The starting design was a nanobody of 121 residues, modelled against a peflin-like protein from Rhipicephalus ticks, or possibly one domain of that protein.

Target sequence: MDSRVVEEFIRRVGQRRTHPPIYLRTAALVLEFCTIRGATDCDDLLNMGCQAIQYWASVFQEFDLDRSGFVSNRGLEAALRECGYPVTGDLLACLCGVYSKDGRVFVDVFVKVCAVVGSVCP

Starting nanobody sequence: QVQLVESGGGLVQAGGSLRLSCAASGFTTTRPVVYWYRQAPGKEREWVAAINTRVGETRYADSVKGRFTISRDNAKNTVYLQMNSLKPEDTAVYYCNVLAIDEYGTPYDYWGQGTQVTVSA

Residues are numbered sequentially along each chain, not by an antibody scheme. All structures and effects on binding described here were computed, so they are plausible estimates and not measurements.

The nanobody sat across a target helix running from Gln54 to Glu62 and the loop that followed it. Its Arg31 and Arg54 formed salt bridges with target Glu62 and Glu82. Binder Tyr35, Ala50, Glu57 and Arg59 gathered around Leu65 in the target loop, while framework Trp47 lay against target Asp66. From CDR3, Asn97 and Asp109 engaged target Arg67, and Leu99 and Pro107 rested on the helix.

## Mutant 1: position 50

With isoleucine in place of Ala50 in CDR2, the nanobody ranked worse. Alanine had touched target Leu65, but the mutant could not be placed reliably, so its contacts were unknown. A larger, branched side chain may have left too little room for the leucine.

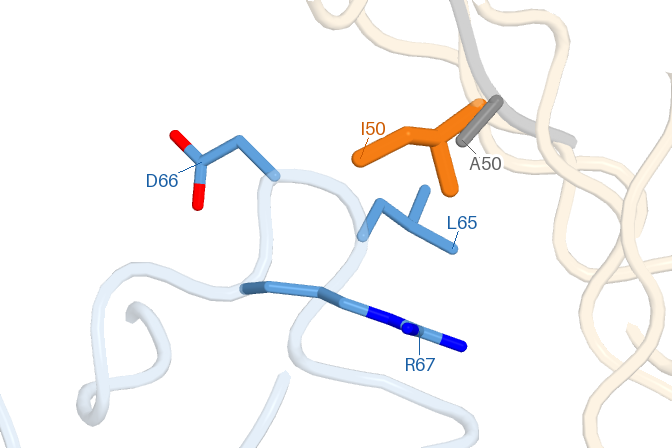
Isoleucine in place of Ala50, overlaid on the earlier pose near target Leu65, Asp66 and Arg67, with the old side chain gray, the new one orange and target residues blue. Dashes in these pictures mark polar contacts in a single prediction; the text follows the consensus of the predictions, so the two can differ.

## Mutant 2: positions 57, 105 and 109

Glutamine in place of Glu57, isoleucine in place of Gly105 and asparagine in place of Asp109 together came out behind in the prediction. Glu57 had lain against target Leu65, Gly105 had grazed target Gln54, and Asp109 had paired with target Arg67. Removing the charge needed for that salt bridge was a plausible cost, but with several edits and no dependable model of the complex, the cause remained open.

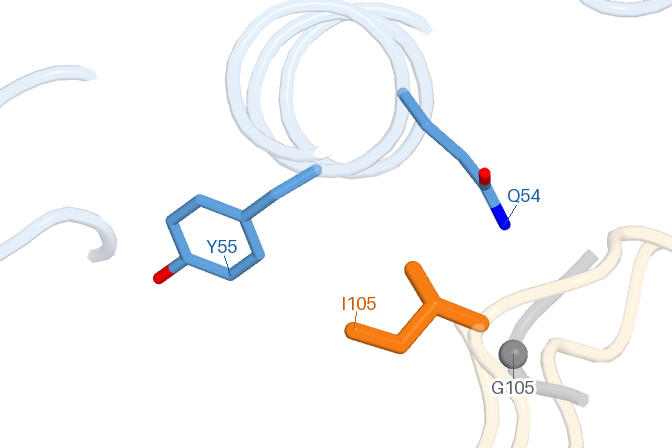
Isoleucine in place of Gly105, overlaid on the earlier pose near target Gln54 and Tyr55.

## Mutant 3: position 32

Histidine in place of Pro32 in CDR1 was predicted to impair binding. Proline had rested against target Glu62, whereas the mutant's position on the target was uncertain. Proline restricts the backbone, and its loss may have loosened the loop.

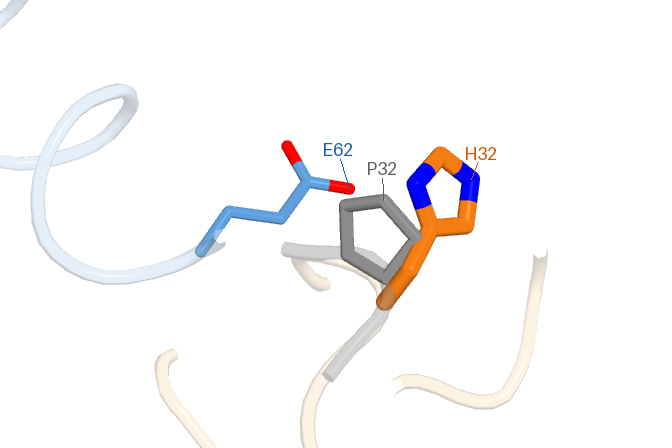
Histidine in place of Pro32, shown with target Glu62.

## Mutant 4: position 52

Histidine in place of Asn52 in CDR2 was predicted to improve binding. Asparagine had hydrogen-bonded to both the side chain and backbone of target Glu62. Histidine gave up the backbone bond but kept the other, and laid its ring against Glu62 and target Phe63. A polar ring probably suited this junction of acidic and aromatic surface. Elsewhere, binder Thr106 gained a hydrogen bond to target Gln54, and binder Arg31 left target Val59. This mutant became the working design.

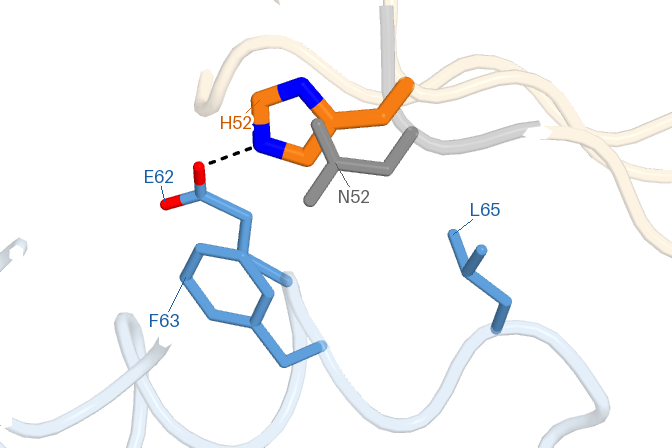
Histidine in place of Asn52, shown with target Glu62, Phe63 and Leu65.

## Mutant 5: positions 57, 104 and 105

A mutant with methionine in place of Glu57, aspartate in place of Tyr104 and asparagine in place of Gly105 came out ahead in the prediction. Methionine kept the contact with target Leu65 and extended to target Arg74 and Gly75. Its flexible, nonpolar chain may have suited the leucine and the hydrocarbon stem of the arginine better than a carboxylate did. The old residues at 104 and 105 had only brushed target Gln54, and their replacements made no consistent contact.

Binder Arg31 exchanged its salt bridges for a hydrogen bond to target Gln61, binder Tyr35 lost its bond to the Gln61 backbone, and binder Val33 reached target Leu65. No edit could be credited alone, and all three were carried forward.

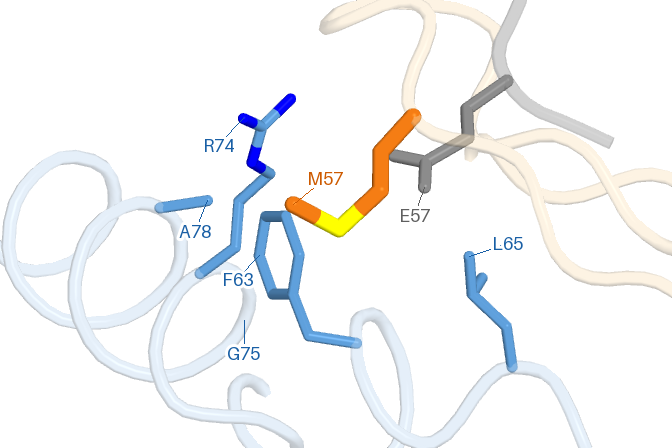
Methionine in place of Glu57, shown with target Phe63, Leu65, Arg74, Gly75 and Ala78.

## Mutant 6: position 59

The nanobody with isoleucine in place of Arg59 in CDR2 was predicted to bind more weakly. In the working design, this arginine lay along target Leu65 and Asp66 and formed a salt bridge with the aspartate. Isoleucine touched both but could not pair with the charge. Binder Trp47 and Ala50 also lost their contacts with this loop, which suggested that the long, positive side chain had helped to seat it.

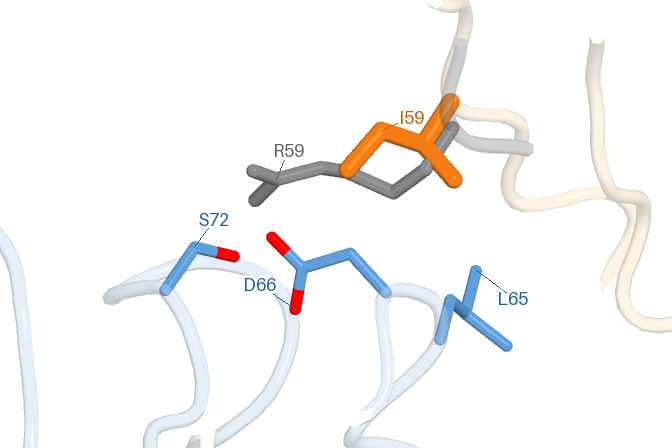
Isoleucine in place of Arg59, shown with target Leu65, Asp66 and Ser72.

## Mutant 7: position 107

With serine in place of Pro107 in CDR3, the nanobody ranked better. Proline by then only skimmed target Gln61, whereas the serine hydroxyl hydrogen-bonded to it, a likely source of the gain. Framework Tyr37 also formed a hydrogen bond with target Arg67, and binder Tyr35 and Met57 gained contact with target Leu65 and Phe63, respectively. Binder Arg31 lost contacts with target Ser58 and Gln61. The serine joined the working design.

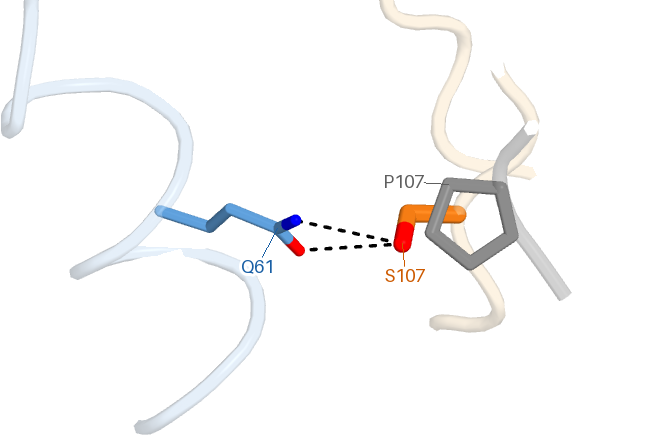
Serine in place of Pro107, shown with target Gln61.

## Mutant 8: position 35

Glutamate in place of Tyr35 in CDR1 ranked worse. The tyrosine had lain against target Leu65 and Arg67. Glutamate formed a salt bridge with the arginine but gave up the leucine. Binder Tyr37 lost its hydrogen bond to Arg67, and binder Arg31 came close to that same positive charge. The new ion pair apparently did not repay these changes.

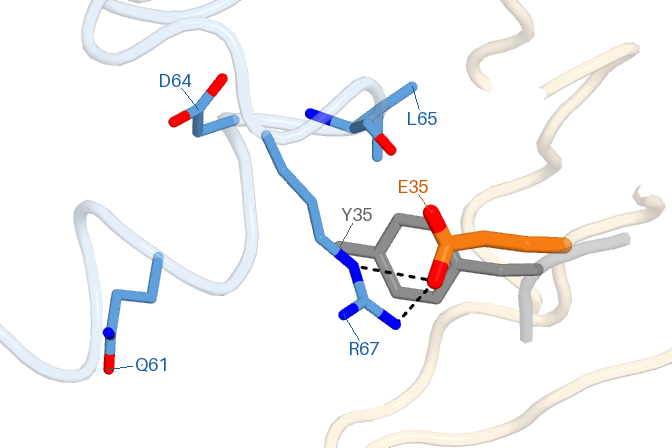
Glutamate in place of Tyr35, shown with target Gln61, Asp64, Leu65 and Arg67.

## Mutant 9: positions 35, 97 and 99

Glutamate in place of Tyr35, serine in place of Asn97 and isoleucine in place of Leu99 came out far behind in the prediction. Glutamate again paired with target Arg67, but the shorter serine lost asparagine's hydrogen bond to it, and binder Tyr37 lost its bond too. Leucine had rested on target Gln61, while isoleucine merely grazed Arg67. Binder Ile101 also left target Ser58 and Glu62. Since glutamate alone had cost less, the CDR3 edits probably added to the loss, in unknown shares.

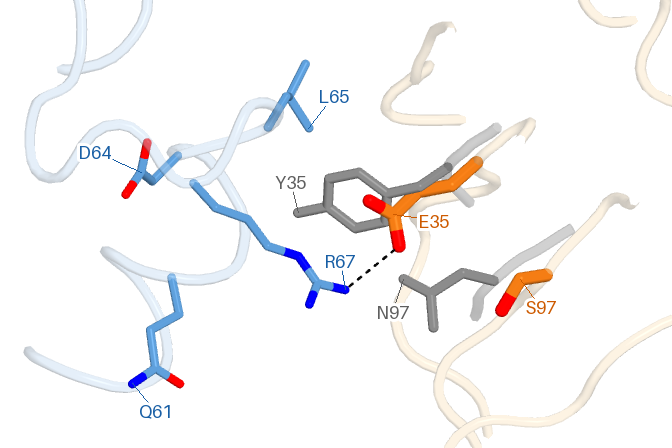
Glutamate in place of Tyr35 and serine in place of Asn97, shown with target Gln61, Asp64, Leu65 and Arg67.

## Mutant 10: position 99

Methionine in place of Leu99 in CDR3 was predicted to impair binding. Leucine's contact with target Gln61 gave way to faint contacts with Gln61 and Arg67. Although CDR1 gained contacts, binder Ile101 and Asn105 lost theirs along the target helix. Leucine's particular shape, beyond its hydrophobicity, seemed to help hold CDR3 there.

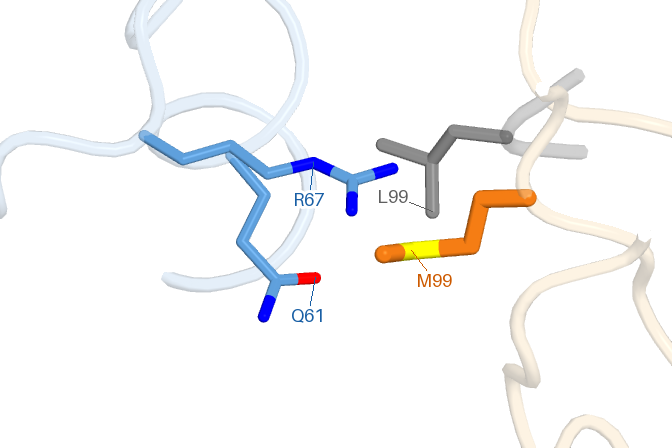
Methionine in place of Leu99, shown with target Gln61 and Arg67.

## Mutant 11: positions 35, 52 and 99

With tryptophan in place of Tyr35, methionine in place of His52 and glutamine in place of Leu99, the nanobody was predicted to bind far more weakly. The original residues had together covered target Gln61, Glu62, Phe63, Leu65 and Arg67. No trustworthy arrangement emerged for the mutant. Crowding at 35, loss of histidine's hydrogen bond and added polarity at 99 were all possible causes.

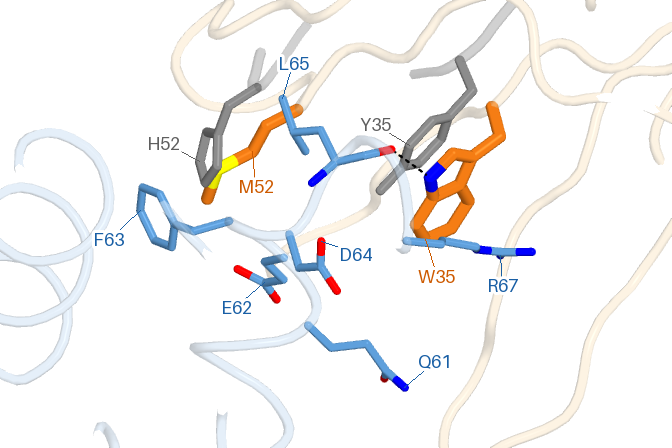
Tryptophan in place of Tyr35 and methionine in place of His52, shown with target residues Gln61 through Leu65 and Arg67.

## Mutant 12: positions 33, 35 and 101

Isoleucine in place of Val33, phenylalanine in place of Tyr35 and valine in place of Ile101 together ranked worse. The first two preserved the contacts with target Glu62, Leu65 and Arg67. The shorter valine at 101, however, lost target Glu62 and scarcely reached target Ser58. Binder Trp47 gained a hydrogen bond to the target's Leu65 backbone, while Tyr37 lost its bond to Arg67. Reduced coverage of the helix may have mattered, although no edit was tested alone.

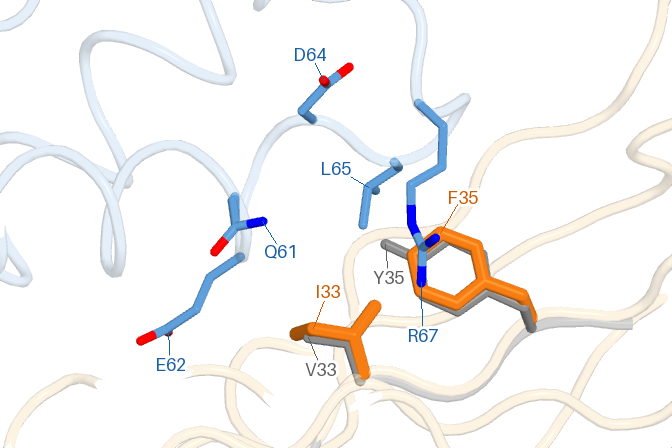
Phenylalanine in place of Tyr35 and isoleucine in place of Val33, shown with target Gln61, Glu62, Asp64, Leu65 and Arg67.

## Mutant 13: position 33

Asparagine in place of Val33 in CDR1 came out behind in the prediction. It kept valine's contact with target Glu62 and added a hydrogen bond to that residue's backbone, while binder Arg54 gained a salt bridge to its side chain. Yet binder Tyr35 left target Leu65, and binder Ile101 left the helix. The added polar interactions seemed to be worth less than the packing they displaced.

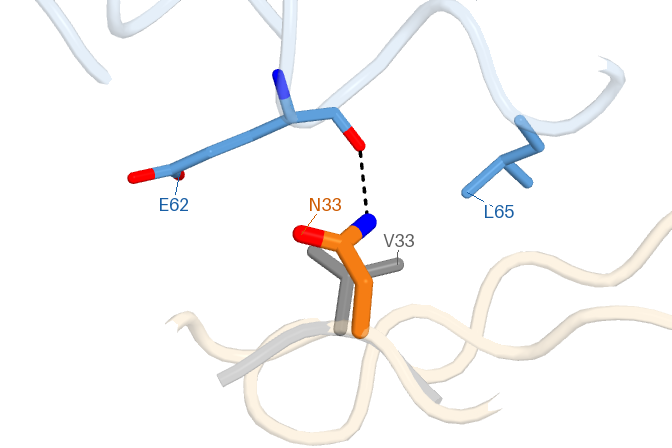
Asparagine in place of Val33, shown with target Glu62 and Leu65.

## Mutant 14: position 55

With threonine in place of Val55 in CDR2, the nanobody ranked about the same. Both side chains lay against target Phe63, and their similar branched shapes probably explained the tolerance. The working design kept valine.

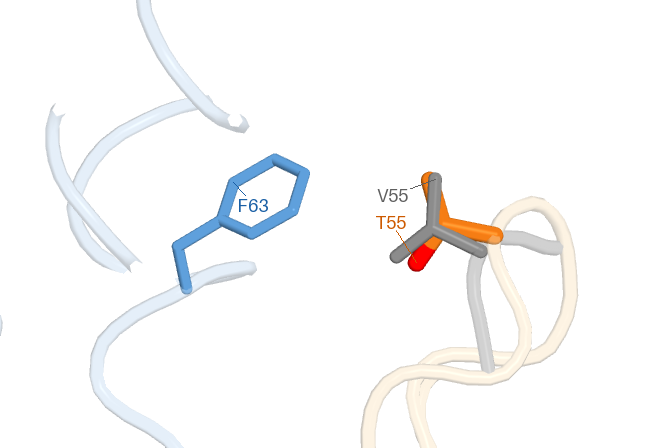
Threonine in place of Val55, shown with target Phe63.

## Mutant 15: positions 33, 54 and 99

Leucine in place of Val33, tyrosine in place of Arg54 and glycine in place of Leu99 ranked far worse. Valine had touched target Glu62, arginine had paired with target Glu82, and Leu99 had rested on target Gln61. The edits removed a positive charge and a packing side chain, but the mutant's placement was too uncertain to show what had mattered.

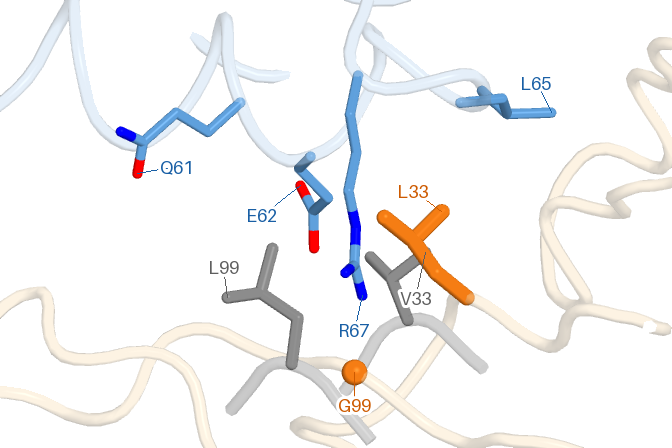
Leucine in place of Val33 and glycine in place of Leu99, shown with target Gln61, Glu62, Leu65 and Arg67.

## The final design and the target's preferences

The best design overall was mutant 7, carrying His52, Met57, Asp104, Asn105 and Ser107. It ranked far better than the start, and its interface was predicted with moderate confidence.

Final nanobody sequence: QVQLVESGGGLVQAGGSLRLSCAASGFTTTRPVVYWYRQAPGKEREWVAAIHTRVGMTRYADSVKGRFTISRDNAKNTVYLQMNSLKPEDTAVYYCNVLAIDEDNTSYDYWGQGTQVTVSA

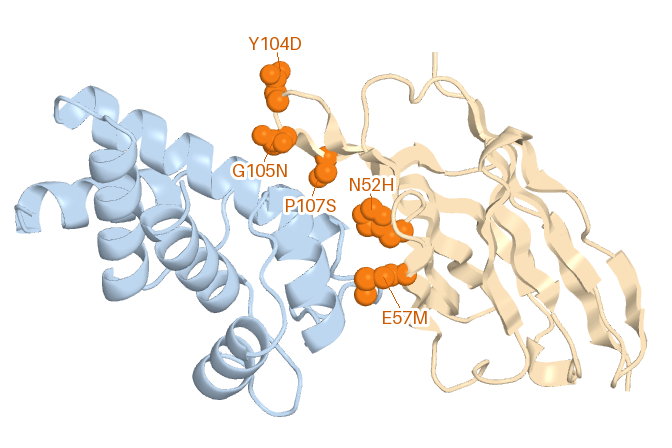
The final complex, with the target pale blue, the binder pale orange and side chains differing from the start as orange spheres.

Along the target helix, the predictions favored a polar ring at binder position 52, against Glu62 and Phe63, and a small hydrogen-bonding residue at 107, facing Gln61. Binder Val33, Leu99 and Ile101 supplied nonpolar packing. Binder Asn105 hydrogen-bonded to target Gln54 and Ser58 in the final model, although its contribution was never isolated.

Around the target loop, they favored tyrosine at binder position 35, a small residue at 50 and arginine at 59, which together covered Leu65 and paired with Asp66. Binder Met57 and Val55 met target Phe63, with threonine tolerated at 55. Target Arg67 was held by binder Tyr37, Asn97 and Asp109, and target Glu62 and Glu82 by binder Arg31 and Arg54, respectively.

The predictions argued against added bulk at 50, loss of the charge at 59, and replacement of Pro32 or Leu99. They also disfavored polar side chains at 33 or 35 that gained a hydrogen bond or salt bridge at the expense of packing against the target's Leu65 and its helix.